Q: What is the target?

A: It is acyl carrier protein from Bdellovibrio bacteriovorus, and the binder is a nanobody.

Q: The target sequence is: MAIHPKVKDIIVEQLGVDPDKVKAEASFIDDLGADSLDIVELVMAMEEEFDLEIPDEDAEKLKTVQDVASYLEKKGKA

The starting binder is: EVQLVESGGGLVKPGGSLRLSCAASGRTFEDLYLAWFRQAPGKEREFVSAIPRRGRTLYADSVKGRFTISRDNAKNSLYLQMNSLRAEDTAVYYCAASSTGRRFRRAEYLEYWGQGTLVTVSS

Predicted structure:
Amino acid sequence: MAIHPKVKDIIVEQLGVDPDKVKAEASFIDDLGADSLDIVELVMAMEEEFDLEIPDEDAEKLKTVQDVASYLEKKGKA
Amino acid sequence: EVQLVESGGGLVKPGGSLRLSCAASGRTFEDLYLAWFRQAPGKEREFVSAIPRRGRTLYADSVKGRFTISRDNAKNSLYLQMNSLRAEDTAVYYCAASSTGRRFRRAEYLEYWGQGTLVTVSS
Repeated sequence: MAIHPKVKDIIVEQLGVDPDKVKAEASFIDDLGADSLDIVELVMAMEEEFDLEIPDEDAEKLKTVQDVASYLEKKGKA
Repeated sequence: EVQLVESGGGLVKPGGSLRLSCAASGRTFEDLYLAWFRQAPGKEREFVSAIPRRGRTLYADSVKGRFTISRDNAKNSLYLQMNSLRAEDTAVYYCAASSTGRRFRRAEYLEYWGQGTLVTVSS
């Protein structure tokens, strides 16, 4: 699945990572160096950009770049 | 623009409690992401807690379980209830706000700041 450019931009901005590292399979914690608060901030940035609410139970399942991309596509936002 | 004024600081003994308030004027408070930061003597300003326009609240690990952030949009006010205070909580506490929810744990990304209110926790 192709990563929406806005999703990639937000991840790069929020985590301060090299865009080349933002692969679909990349784990926020294991591969991109995020901590648990970074994940919460990232989720909040996605909610703002795409104008949706992501329940905590859904947010805790978003562990990779692909997870976020698929979630947003499923919600009709990306 | 937004003007922020903190109040409620003071001297308190370890184990005690204080409630900080932050009053806002200018534009509508409800559209802002709000945060508390603190700065101890000789240290850099550090993140304490944040409350976005919607949803979840965030806390630094050092205060989680002891501090509670809240907001009252009708009164244009932000609050920090501080319980079980420790000497290491001694600092000037700052109210901060931003129109975006991005990187608000980083002080340089917050657009509006109050003047600070001093909290001293000492025997």

Where is the site?

A: It covers mostly helical parts of the target, from K6 to Q14 and from L37 to A59, with a loop at D51 to P55. Numbering runs sequentially along each chain, without an antibody scheme. All structures and effects here come from computation, not experiment.

Q: The first step is F to L at position 104, in the binder's CDR3. The starting design has no reliable pose, so its contacts are unknown. What is this likely to do to binding?

A: Likely nothing; the prediction is about the same. The pose stays uncertain, and the starting design remains the current lead.

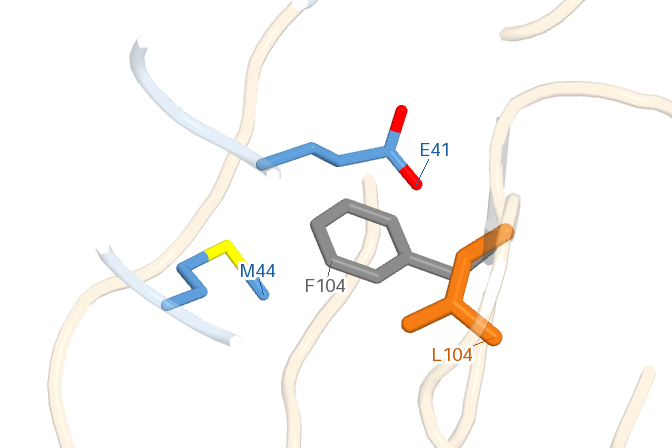
F to L at position 104 beside target E41 and M44, with the old side chain gray, the new one orange and target residues blue. Throughout, dashed lines are the polar contacts of just the one model drawn; a bond that most other predictions lack is treated as absent in the text.

Q: Would S to E at position 99, also in CDR3, compromise the binder's hold?

A: Unlikely; the predicted hold stays level. There is still no dependable pose, and the substitution is dropped.

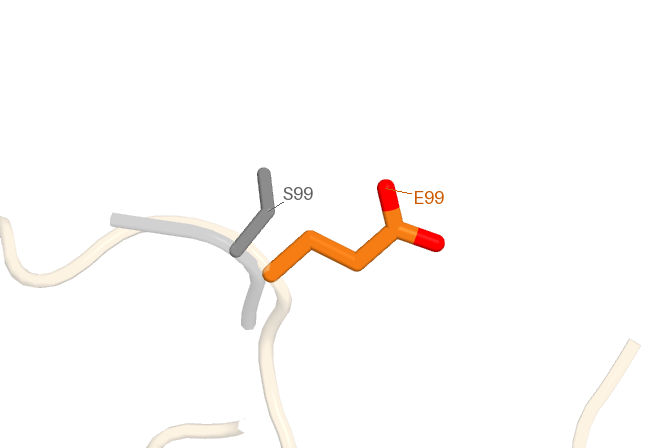
S to E at position 99, with no target residue close enough to draw.

Q: Which direction does affinity move with R to I at position 56, in CDR2?

A: Downward, by prediction, so R56 stays. Losing a positive charge may be unhelpful against such an acidic target, but there are no trustworthy contacts to confirm that.

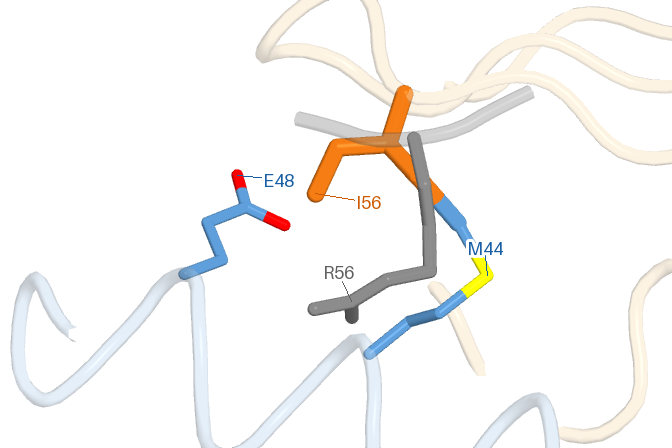
R to I at position 56 near target M44 and E48, with the old binder laid onto the new pose.

Q: Does the variant with G to K at position 101, in CDR3, lose affinity?

A: No, predicted affinity is preserved. The added charge does not settle the pose, and the current lead is unchanged.

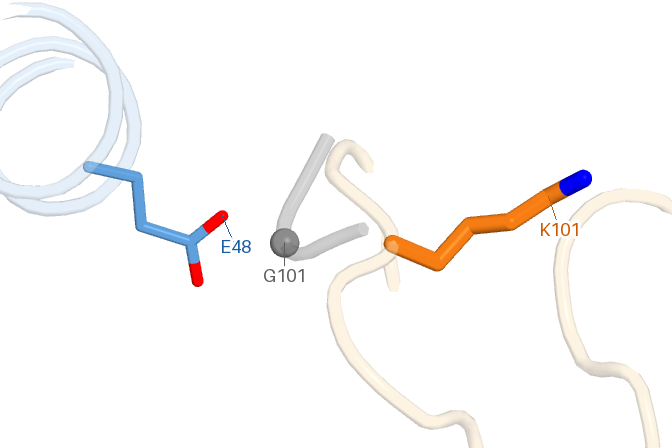
G to K at position 101, with target E48.

Q: Could D to L at position 31 in CDR1, together with R to F at position 54 in CDR2, boost binding?

A: No, the pair is predicted to reduce it and is set aside. With the placement unresolved, neither substitution can be singled out.

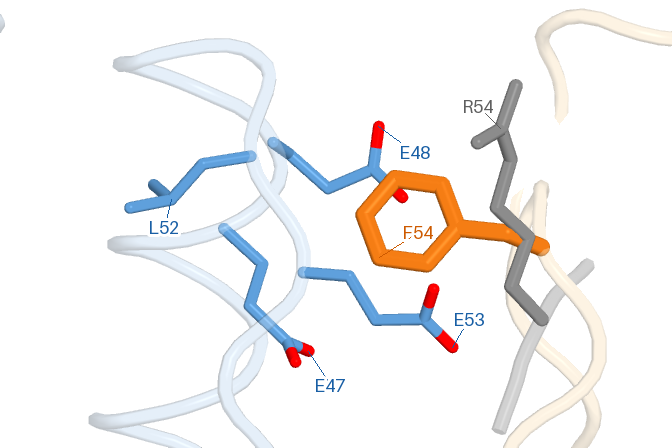
R to F at position 54, with target E47, E48, L52 and E53.

Q: Next come R to H at position 102 and F to N at position 104, both in CDR3. Is there any cause for concern about binding?

A: Yes, binding is predicted to worsen, so neither is kept. No reliable pose emerges to explain why.

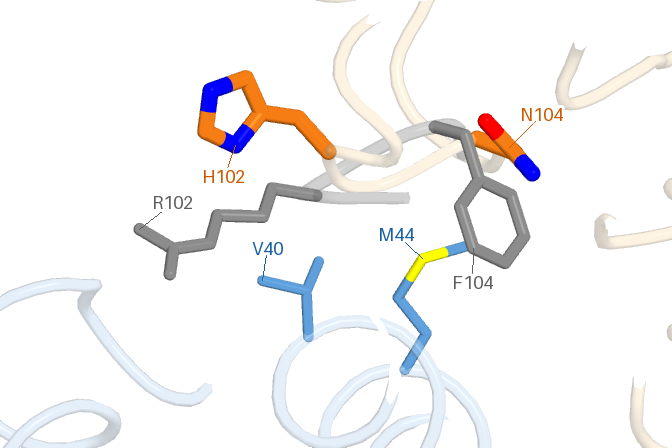
R to H at position 102 and F to N at position 104 near target V40 and M44, with the old binder laid onto the new pose.

Q: What is T to F at position 28, in CDR1, likely to do to binding?

A: Little is expected to change. The binder's placement remains unclear, and the starting design is still the current lead.

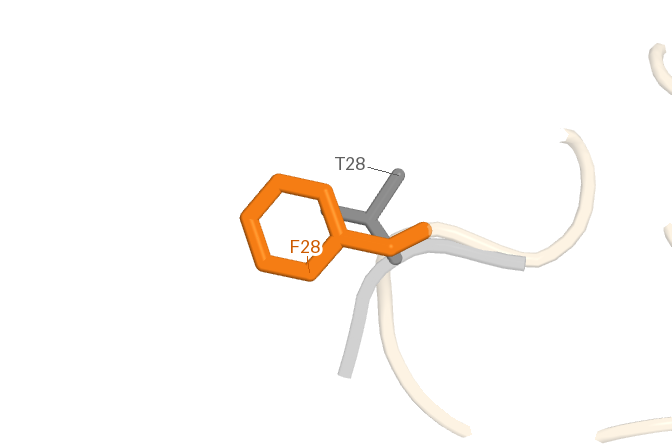
T to F at position 28, with no target residue near enough to show.

Q: Would D to L at position 31, paired with P to S at position 52 in CDR2, compromise the hold?

A: Unlikely; the hold is predicted to tighten, and this becomes the current lead. A credible pose appears, in which binder S52 rests against target M44 while L31 makes no lasting contact. Replacing a rigid proline may let CDR2 settle onto the target, though this step alone cannot separate the two substitutions.

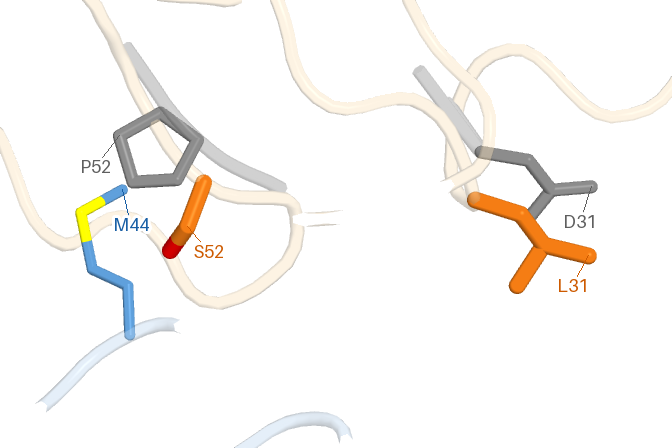
P to S at position 52 and D to L at position 31, with target M44.

Q: Binder S99 now grazes target E48. Which way does affinity move with S to I at position 99?

A: Nowhere much, in the prediction, so S99 stays. I99 has no steady contact. Binder Y33 gains a hydrogen bond and R53 a salt bridge, both to target E48, while binder R56 loses its packing against target V40. These shifts may offset each other.

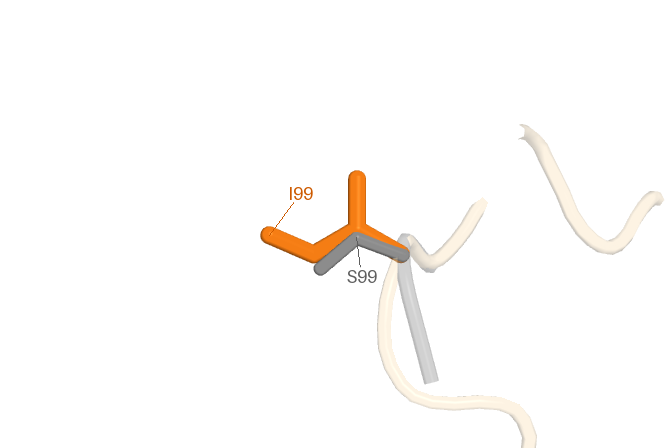
S to I at position 99, with no target residue within drawing range.

Q: Binder R54 lies against target E47 and L52 and forms a salt bridge with D51. Does R to F at position 54, made alone on the current lead, cost affinity?

A: No, it gains predicted affinity and is carried forward. F54 lies along target E47, D51, L52 and E53. Binder R53 gains salt bridges to target E48 and D51, and binder Y33 a hydrogen bond to E48, although binder R105 loses its salt bridge to target D35. The ring probably covers the loop well while its neighbor takes over the charge pairing.

This design differs from the earlier variant carrying L31 and F54 only by serine in place of proline at position 52, so that substitution matters in this background.

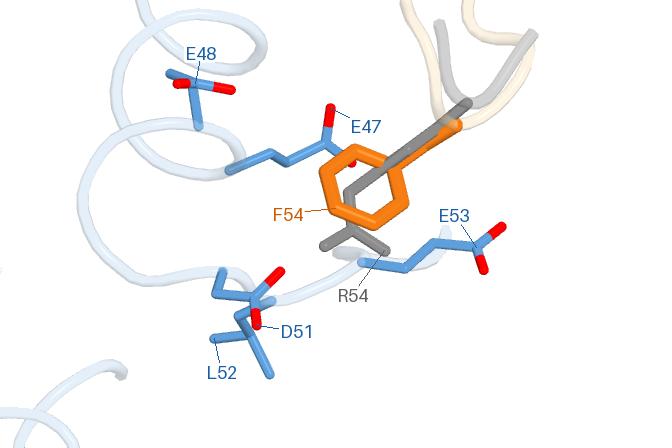
R to F at position 54, with target E47, E48, D51, L52 and E53.

Q: Binder S52 now only brushes target M44, while R103 in CDR3 packs against and hydrogen bonds with target E13 and Q14. Could S to I at position 52 with R to L at position 103 boost binding?

A: No, predicted binding falls sharply, and both are discarded. The pose becomes uncertain again. Isoleucine may crowd CDR2, and leucine cannot make arginine's side-chain hydrogen bond to the E13 backbone; either or both could be responsible.

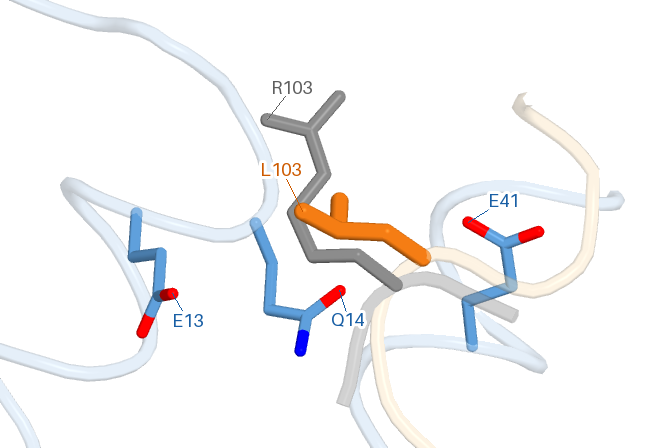
R to L at position 103, with target E13, Q14 and E41.

Q: Binder G101 lightly touches target M44, A45 and E48. Binder F104 packs against M44, and its backbone hydrogen bonds to target E41. Is there cause for concern with G to D at position 101 plus F to L at position 104?

A: Yes, binding is predicted to weaken, so the current lead stands. D101 hydrogen bonds to the A45 backbone and presses against A45 and E48. L104 keeps the bond to E41 but loses M44. Elsewhere, binder L58 gains contact with E41, and binder F54 loses target D51. An acid beside E48 and the missing ring are both plausible costs, but their shares are unknown.

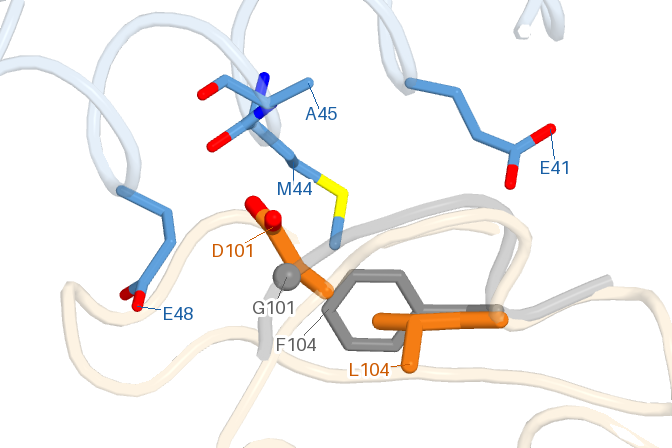
G to D at position 101 and F to L at position 104, with target E41, M44, A45 and E48.

Q: Binder S99 still just reaches target E48. What is S to E at position 99 likely to do in the current lead?

A: Likely nothing; computed binding is about level, and serine stays. E99 also only skims E48, perhaps too lightly for the like charges to matter.

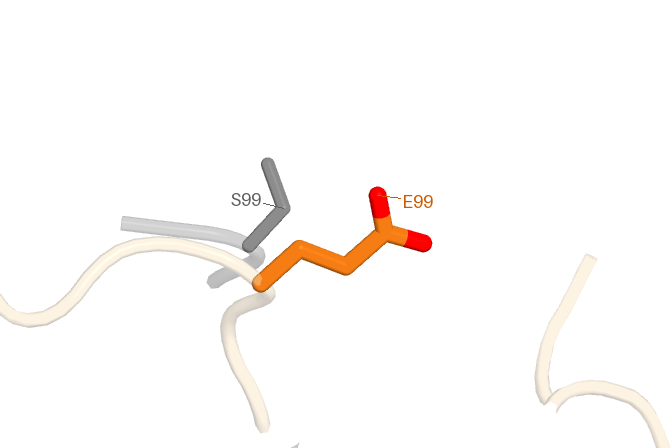
S to E at position 99, with no target residue close enough to appear.

Q: Binder T100, in CDR3, also has a glancing contact with target E48. Would T to L at position 100 compromise the hold?

A: Unlikely; the modelled hold is much the same, and the substitution is not kept. L100 finds no stable partner, which suggests this side chain contributes little.

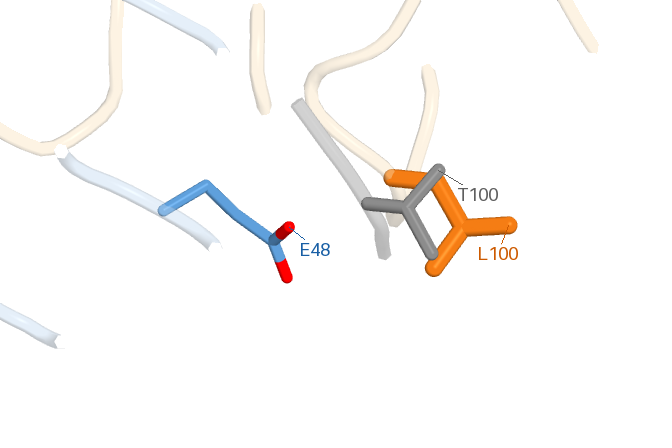
T to L at position 100, with target E48.

Q: Binder Y33, in CDR1, leans on target E48 and hydrogen bonds to it. Which direction does affinity move with Y to I at position 33?

A: Upward, by a large predicted margin, making this the current lead. I33 packs against target M44 instead, and binder L58 and F104 both gain packing against target E41. A smaller nonpolar side chain probably suits the methionine and lets the binder sit closer to the helix, outweighing the lost hydrogen bond.

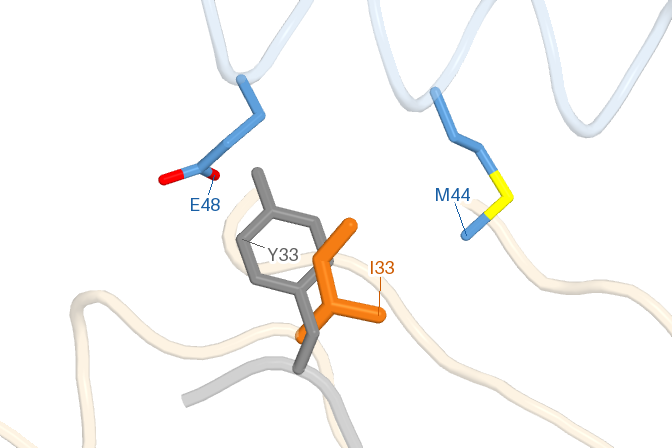
Y to I at position 33, with target M44 and E48.

Q: Binder Y109, in CDR3, makes faint contact with target E13. Does the variant with Y to L at position 109 lose affinity?

A: Yes, predicted affinity drops, so Y109 is retained. L109 has no persistent contact, and binder L58 loses its packing against target E41. The tyrosine may support the binder's shape or seating, since its own faint contact hardly explains the loss.

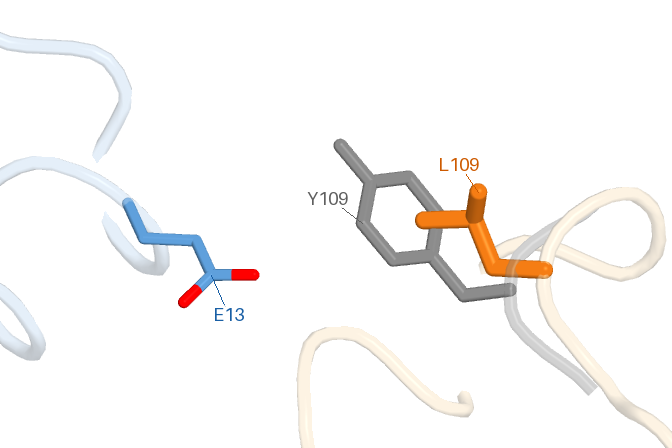
Y to L at position 109, with target E13.

Q: Which design comes out best overall?

A: The current lead, whose sequence is: EVQLVESGGGLVKPGGSLRLSCAASGRTFELLILAWFRQAPGKEREFVSAISRFGRTLYADSVKGRFTISRDNAKNSLYLQMNSLRAEDTAVYYCAASSTGRRFRRAEYLEYWGQGTLVTVSS

It carries D to L at position 31, Y to I at position 33, P to S at position 52 and R to F at position 54. Its predicted binding is far better than the starting design's, and its interface is modelled with confidence.

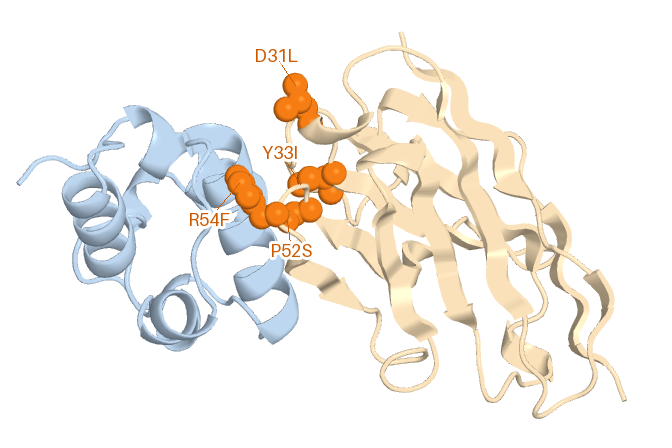
The whole final complex, with the target pale blue, the binder pale orange and side chains that differ from the start as orange spheres.

Q: What does this target want from a binder?

A: The predictions favor nonpolar packing surrounded by positive charge. Binder I33 and F104 meet target M44, binder L58 covers target L37, V40 and E41, and the aromatic F54 lies against target E47, L52 and E53.

Binder arginines pair with the target's acids: R53 with E48 and D51, R56 with E47 and D56, R102 with E13 and E49, and R105 with D38 and E41. The binder's backbone adds hydrogen bonds, from position 103 to target Q14 and from positions 104 and 105 to target E41.

The predictions also favor isoleucine over tyrosine at binder position 33, a small serine at 52 and tyrosine at 109, while positions 99 and 100 tolerate the substitutions tried. They lean against removing the arginines at 56, 102 and 103, putting a bulky residue at 52, or combining an acid at 101 with loss of the ring at 104. Most of those cautions come from paired substitutions or uncertain poses, so they remain tentative for any single position.